Gripping a surface that mixes acidic side chains, exposed backbone and hydrophobic patches is a chemical compromise, since burying a polar group costs energy unless it finds a partner. Here a nanobody faces such a site on a Clan AA aspartic protease from the TACK group. All structures and binding outcomes are computed predictions, with no measurements behind them.

Target: MVVAVRLKIKTADEKEITVPAIANTGFESDKPEIIIPREVARNLGLSPKKLSAEATIEEYRGAGGKKFKAYTLKSTAKAWVVTEDREVGPVDVVLTVVYGEKDVLLSDKAIDALNLVLLKPGAGIWKFFDEPPEKTRESIKP

Starting nanobody: QVQLVESGGGLVQAEGSLRLSCLVSGDIFGKYSIGWYRQAPGKQREFVARIGFIGRLKYADSVRGRFTISKDNSKKTLYLQMGSLQPEDTAVYYCRLKGNGDYWGQGTQVTVSS

Predicted structure:
């Protein structure tokens, strides 16, 4: 089990989507960053043509030595964590589209900026930073 | 439990080279990053180089162009090729794996003589 939260993402062009996102402390970044899969990018209007014009393109070697492309948008996006009782954000984030990735992933810096505290990541238990120590929340279902 | 064992340290003359290894054993769950840190006597532990879980490489400014990080997944081994070594590179070098846990090796001493 992992910690997943409902995440609202809004691009500089005002396109918006709300999706499950996985909080992954093994995704280290320099700035708050969100990796999105190709299908989420498409739903945000980030066509291949738009990515070629508006993102920096890098090749990455993933697990097992496979190469894939990543498109890091030059513009800044905004993100919120949405629960039944709260909406926490906006936070400025870098969006990176990674072909072949299936999940929306929050970087360590994005987890911190969204005030998420991972209490028992394997059990899917977390809280917001400003909540009492005894208040806990559970991972959403993907 | 994940265990990390560094090797390859030693004494080398300035402008020399060394290659460090970090053998990773145990079960690793989920996505992770892996890298090298170092600690000189009397100083705080500092970042050297990292491979992120999507394969991004990052280097501290002080080692960029001189050090190369790499890994061999089939051997479960992380490497640090260190070139153009200077006395300021003298430190204990630690392997670190960050994912569903934060794991450190015991370190290997690198000493660069002038």
């Amino acid at each position: 089990m992992v910690v997943a939260v409902r995440l609202k993402i809004k691009t500089a062009d005002e396109k918006e989507i709300t999706v499950p996102a996985i909080a992954n402390t093994g995704f280290e970044s320099d700035k708050p960053e969100i990796i999105i899969p190709r299908e989420v990018a498409r739903n945000l209007g980030l066509s291949p043509k738009k990515l070629s014009a508006e993102a920096t393109i890098e090749e990455y070697r993933g697990a097992g030595g496979k190469k894939f492309k990543a498109y890091t948008l030059k513009s800044t996006a905004k993100a919120w964590v949405v629960t039944e009782d709260r909406e926490v954000g906006p936070v400025d984030v870098v969006l990176t589209v990674v072909y072949g990735e299936k999940d929306v992933l929050l970087s360590d810096k994005a987890i911190d900026a969204l005030n998420l505290v991972l209490l028992k990541p394997g059990a899917g238990i977390w809280k917001f930073f400003d909540e009492p120590p005894e208040k806990t929340r559970e991972s959403i279902k993907p | 439990q994940v265990q990390l064992v560094e090797s390859g340290g030693g004494l080398v003359q300035a402008e020399g080279s060394l290659r460090l290894s970090c053998l990773v054993s145990g079960d690793i769950f989920g996505k992770y990053s892996i890298g090298w840190y170092r600690q000189a006597p009397g100083k705080q532990r500092e970042f050297v180089a990292r491979i992120g879980f999507i394969g991004r490489l990052k280097y501290a400014d002080s080692v960029r162009g001189r050090f190369t990080i790499s890994k061999d997944n089939s051997k479960k081994t992380l490497y640090l090729q260190m070139g153009s070594l200077q006395p300021e590179d003298t430190a204990v070098y630690y392997c670190r794996l960050k994912g569903n846990g934060d794991y450190w090796g015991q370190g290997t001493q690198v000493t660069v003589s002038s």

Numbering runs sequentially along each chain. Each mutant is built on, and compared with, the best design so far, called the incumbent.

Relative to the starting design, S33R, K58Y and K98N are predicted to strongly disfavor complex formation. Originally, binder S33 hydrogen-bonds to target G26 and E28, K58 pairs with target D30, and K98 with target E28 and D108. The mutant has no reliable pose, but removing two acid partners while enlarging a closely fitted serine is plausibly costly.

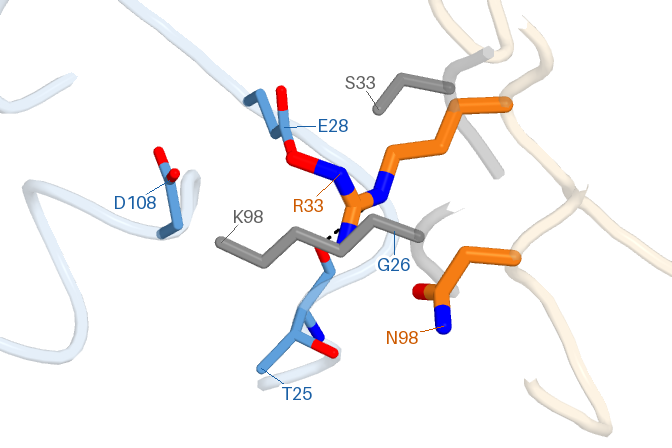
S33R and K98N near target T25, G26, E28 and D108, with old side chains gray, new ones orange and target residues blue. The close-ups each come from a single predicted structure, whose polar contacts are dashed; the description keeps to bonds found in a majority of the models.

With R50K, I54V and K58R in place, predicted binding falls. Binder K50 keeps the salt bridge to target E28, but R58 loses the one to D30. The shorter V54 touches target I35 and Y60 without reaching F68. Even conservative replacements can change which partners are within reach.

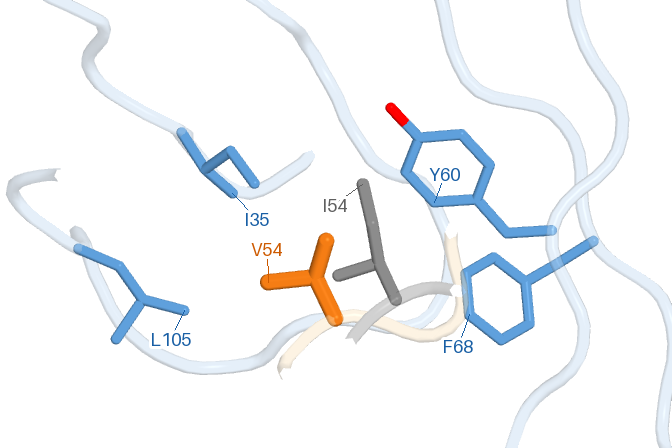
I54V beside target I35, Y60, F68 and L105.

The effect of Y32H and R50N is to reduce modelled engagement. Binder Y32 only grazes target G26, whereas R50 forms a salt bridge with target E28 that neutral asparagine cannot reproduce. This is a likely cost, though the mutant's pose is too uncertain to confirm it.

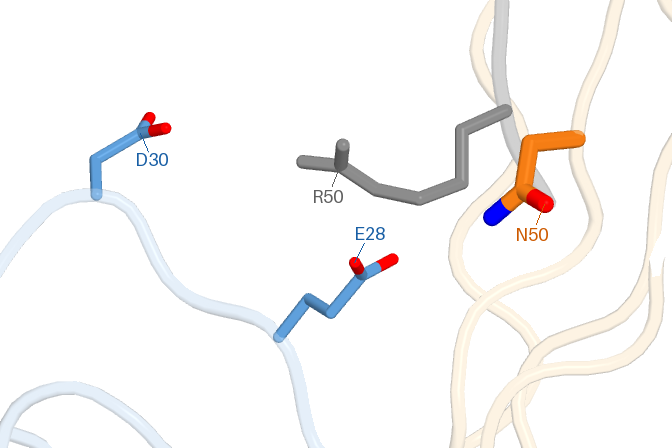
R50N near target E28 and D30.

F29P, K31I and F53Y are predicted to strongly favor the complex. Binder I31 gives up lysine's salt bridge to target E101, keeps L105 and adds packing against N24 and G26. The hydroxyl of Y53 can serve E101 instead, and a hydrogen bond appears, while the ring keeps target I35 and L105 but leaves F27. Position 29 makes no lasting contact, although proline may stiffen CDR1. The credit cannot be divided, and all three enter the incumbent.

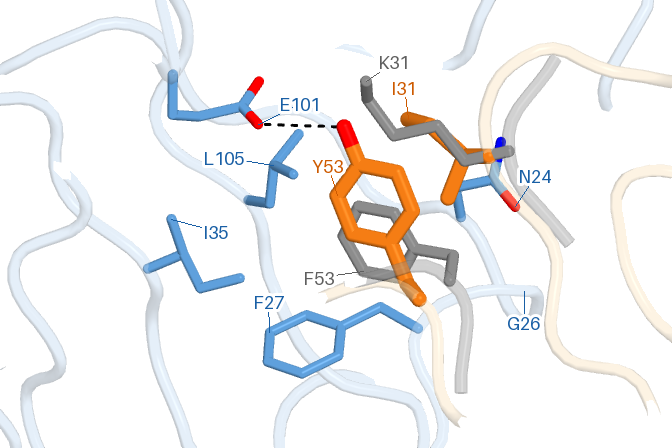
F53Y and K31I among target N24, G26, F27, I35, E101 and L105.

With Y32K and R50Y, computed binding drops. Binder position 32 stays marginal. Y50 still lies against target E28, but lacks the salt bridge that arginine makes to D30 in this incumbent, suggesting that bulk cannot substitute for charge.

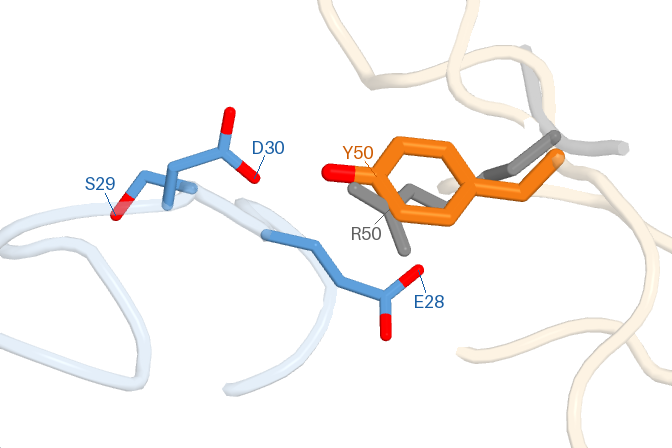
R50Y beside target E28, S29 and D30.

Under R50K and G55R, predicted engagement is reduced. Binder K50 pairs with target E28 instead of D30, and R55, replacing a glycine that scarcely meets the target, packs against Y60 and R61 and hydrogen-bonds to the latter's backbone. However, binder K98 loses its bridge to target D108. New contacts need not repay disturbances elsewhere.

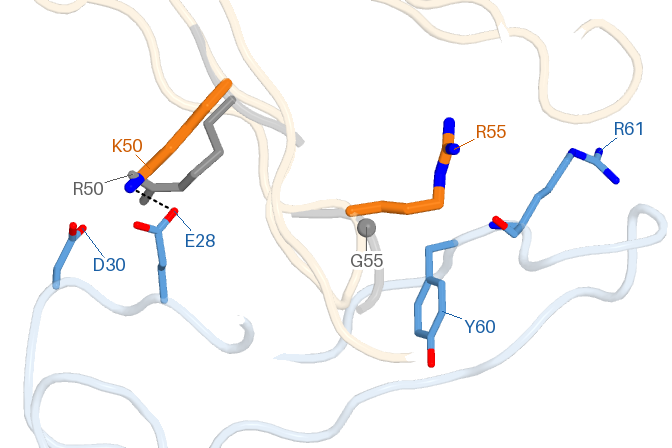
R50K and G55R with target E28, D30, Y60 and R61.

Y53W and K58F seem, in the model, to disfavor the complex. Binder W53 leaves target I35, L105 and E101 for F68 and the backbone of A63, perhaps because the indole is too large for the old site. F58 touches target D30 but cannot pair with its charge.

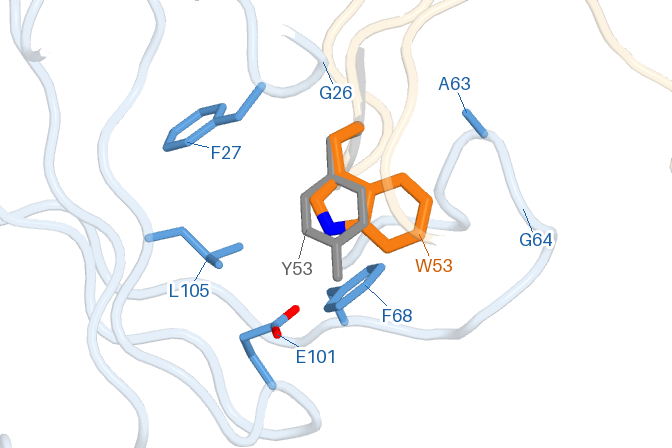
Y53W among target F27, A63, F68, E101 and L105.

With I54L and G99S, predicted binding rises. Binder I54 touches only target Y60 in the incumbent, while leucine, branching farther from the backbone, also reaches I35 and V98. S99 loses glycine's backbone hydrogen bond to target T25, but neighboring binder N100 gains one and packs against N24. Both replacements are carried forward.

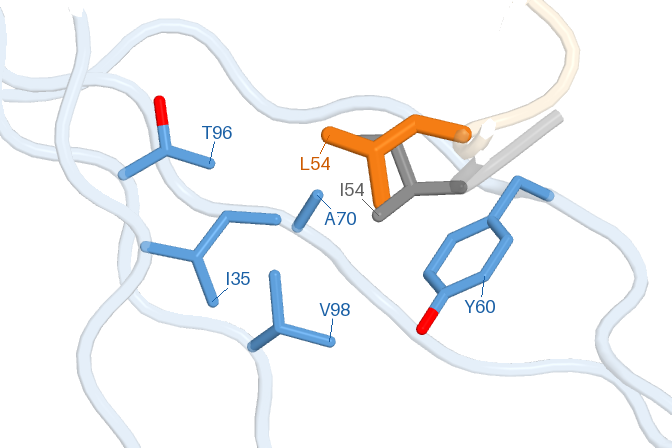
I54L beside target I35, Y60, A70, T96 and V98.

Modelled engagement is greatly reduced by I31N, S33G and L54F. Binder N31 surrenders isoleucine's packing, and G33 loses serine's hydrogen bonds to target G26 and E28. F54 keeps target I35 and Y60 but exchanges V98 for F68. The loosened CDR1 is a plausible cause, though the aromatic ring may contribute.

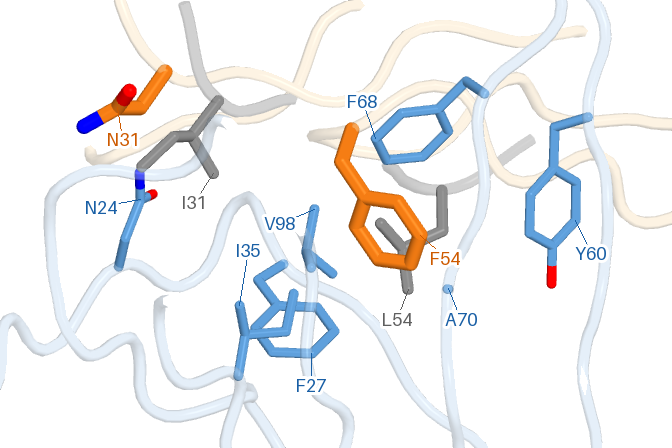
L54F and I31N with target N24, F27, I35, Y60, F68 and V98.

Relative to the incumbent, P29S, L54I and S99Y are expected to strongly disfavor the complex. Binder I54 again touches only target Y60, supporting the idea that leucine's shape fits better. Neither S29 nor Y99 holds the target, and binder K98 loses both salt bridges, so altered loop geometry may also matter.

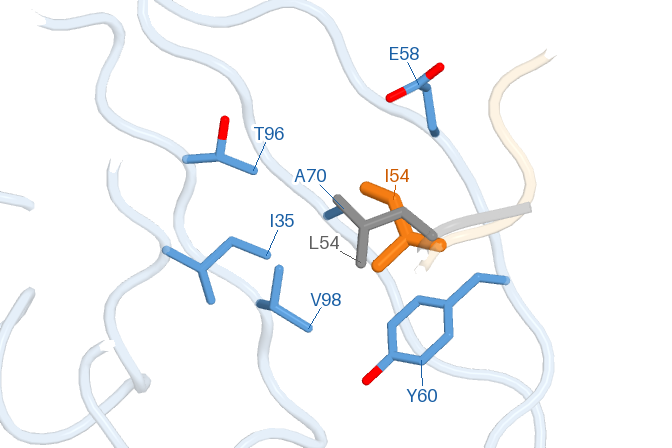
L54I near target I35, E58, Y60 and V98.

With R56G, K98D and N100I, predicted binding falls steeply, and no dependable pose emerges. In the incumbent, binder R56 pairs with target E33 and E58, K98 pairs with E28 and D108, and N100 hydrogen-bonds to T25. The replacements strip away these side-chain interactions and would put an acid among acids.

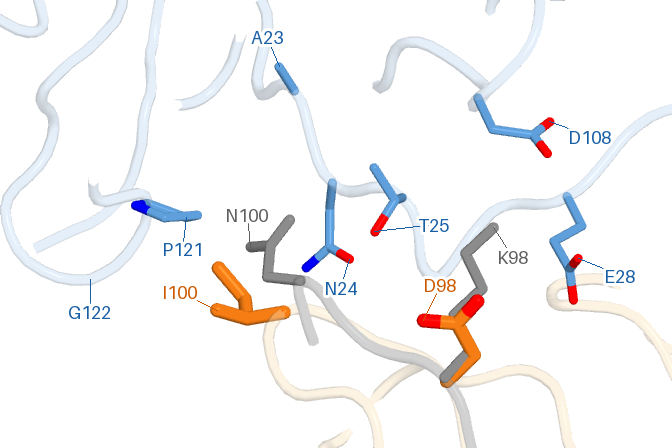
N100I and K98D near target N24, T25, E28, D108 and P121, with the mutant laid onto the earlier pose.

I31F and K98P greatly reduce computed engagement. Binder F31 abandons target N24, G26 and L105 for a patch around Y60 and F68, suggesting a poor fit for the ring at the original site. P98 touches target G26 and E28 but offers no charge, and binder N100 loses a hydrogen bond to T25.

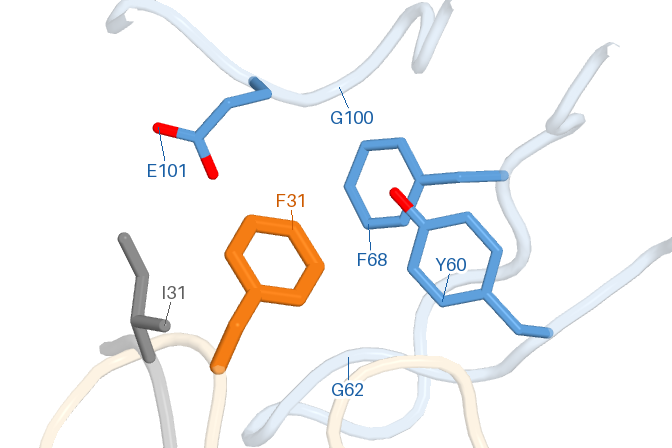
I31F near target Y60, G62, F68 and G100, with the old binder laid onto the new pose.

I31G and K58E are predicted to strongly disfavor complex formation. Binder G31 has no side chain to fill isoleucine's place and merely brushes target N24. E58 sets a negative charge near target D30, probably turning attraction into repulsion.

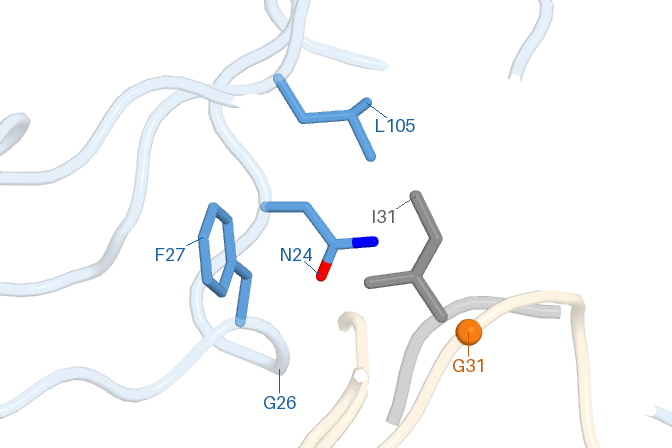
I31G beside target N24, G26, F27 and L105.

With L54Q and N100K, expected binding falls sharply. Polar binder Q54 leaves the hydrophobic patch of target I35, Y60 and V98. K100 finds a salt bridge to target D103 but loses the hydrogen bonds to T25. The pose shifts, and binder S33 loses its hydrogen bond to target E28, so the new ion pair apparently compensates poorly.

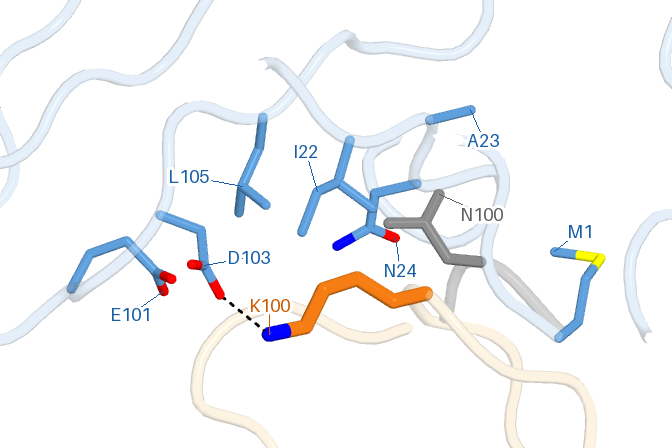
N100K near target I22, N24, D103 and L105, with the old binder laid onto the new pose.

The effect of Y53I and D102E is to improve predicted engagement. Binder I53 keeps target F27 and I35 but loses L105 and the hydrogen bond to E101, while position 102 makes no stable contact before or after. Binder K98 gains a hydrogen bond to target T25 but loses both salt bridges. The contacts do not readily explain the gain, and both replacements are kept.

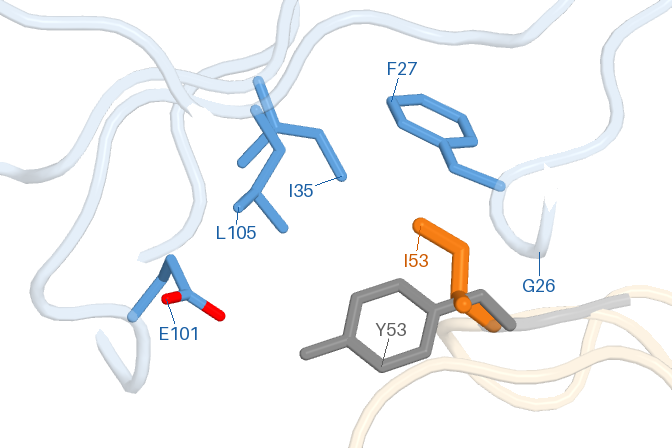
Y53I among target G26, F27, I35, E101 and L105.

This mutant is the best overall, with a confidently modelled interface and much better predicted binding than the start. It carries F29P, K31I, F53I, I54L, G99S and D102E.

Final nanobody: QVQLVESGGGLVQAEGSLRLSCLVSGDIPGIYSIGWYRQAPGKQREFVARIGILGRLKYADSVRGRFTISKDNSKKTLYLQMGSLQPEDTAVYYCRLKSNGEYWGQGTQVTVSS

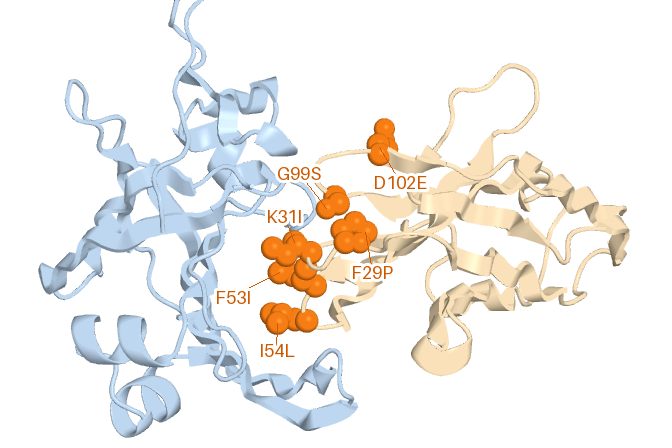
The final complex, with the target pale blue, the binder pale orange and side chains that differ from the start as orange spheres.

For this target, the predictions favor medium-sized aliphatic side chains at three binder positions: I31 against target N24, G26 and L105, I53 against F27 and I35, and L54 against I35, Y60 and V98. They favor positive charge facing the acids, with binder R50 and R96 at target E28, R56 at E33 and E58, and K58 at D30. Small polar binder residues S33, S99 and N100, together with K98, fit along the target loop from N24 to E28.

The predictions argue against removing or reversing those charges, shrinking position 31, making 54 polar, or placing phenylalanine at 31 or 54 or tryptophan at 53. Since every mutant combines replacements, these single-position preferences remain inferences.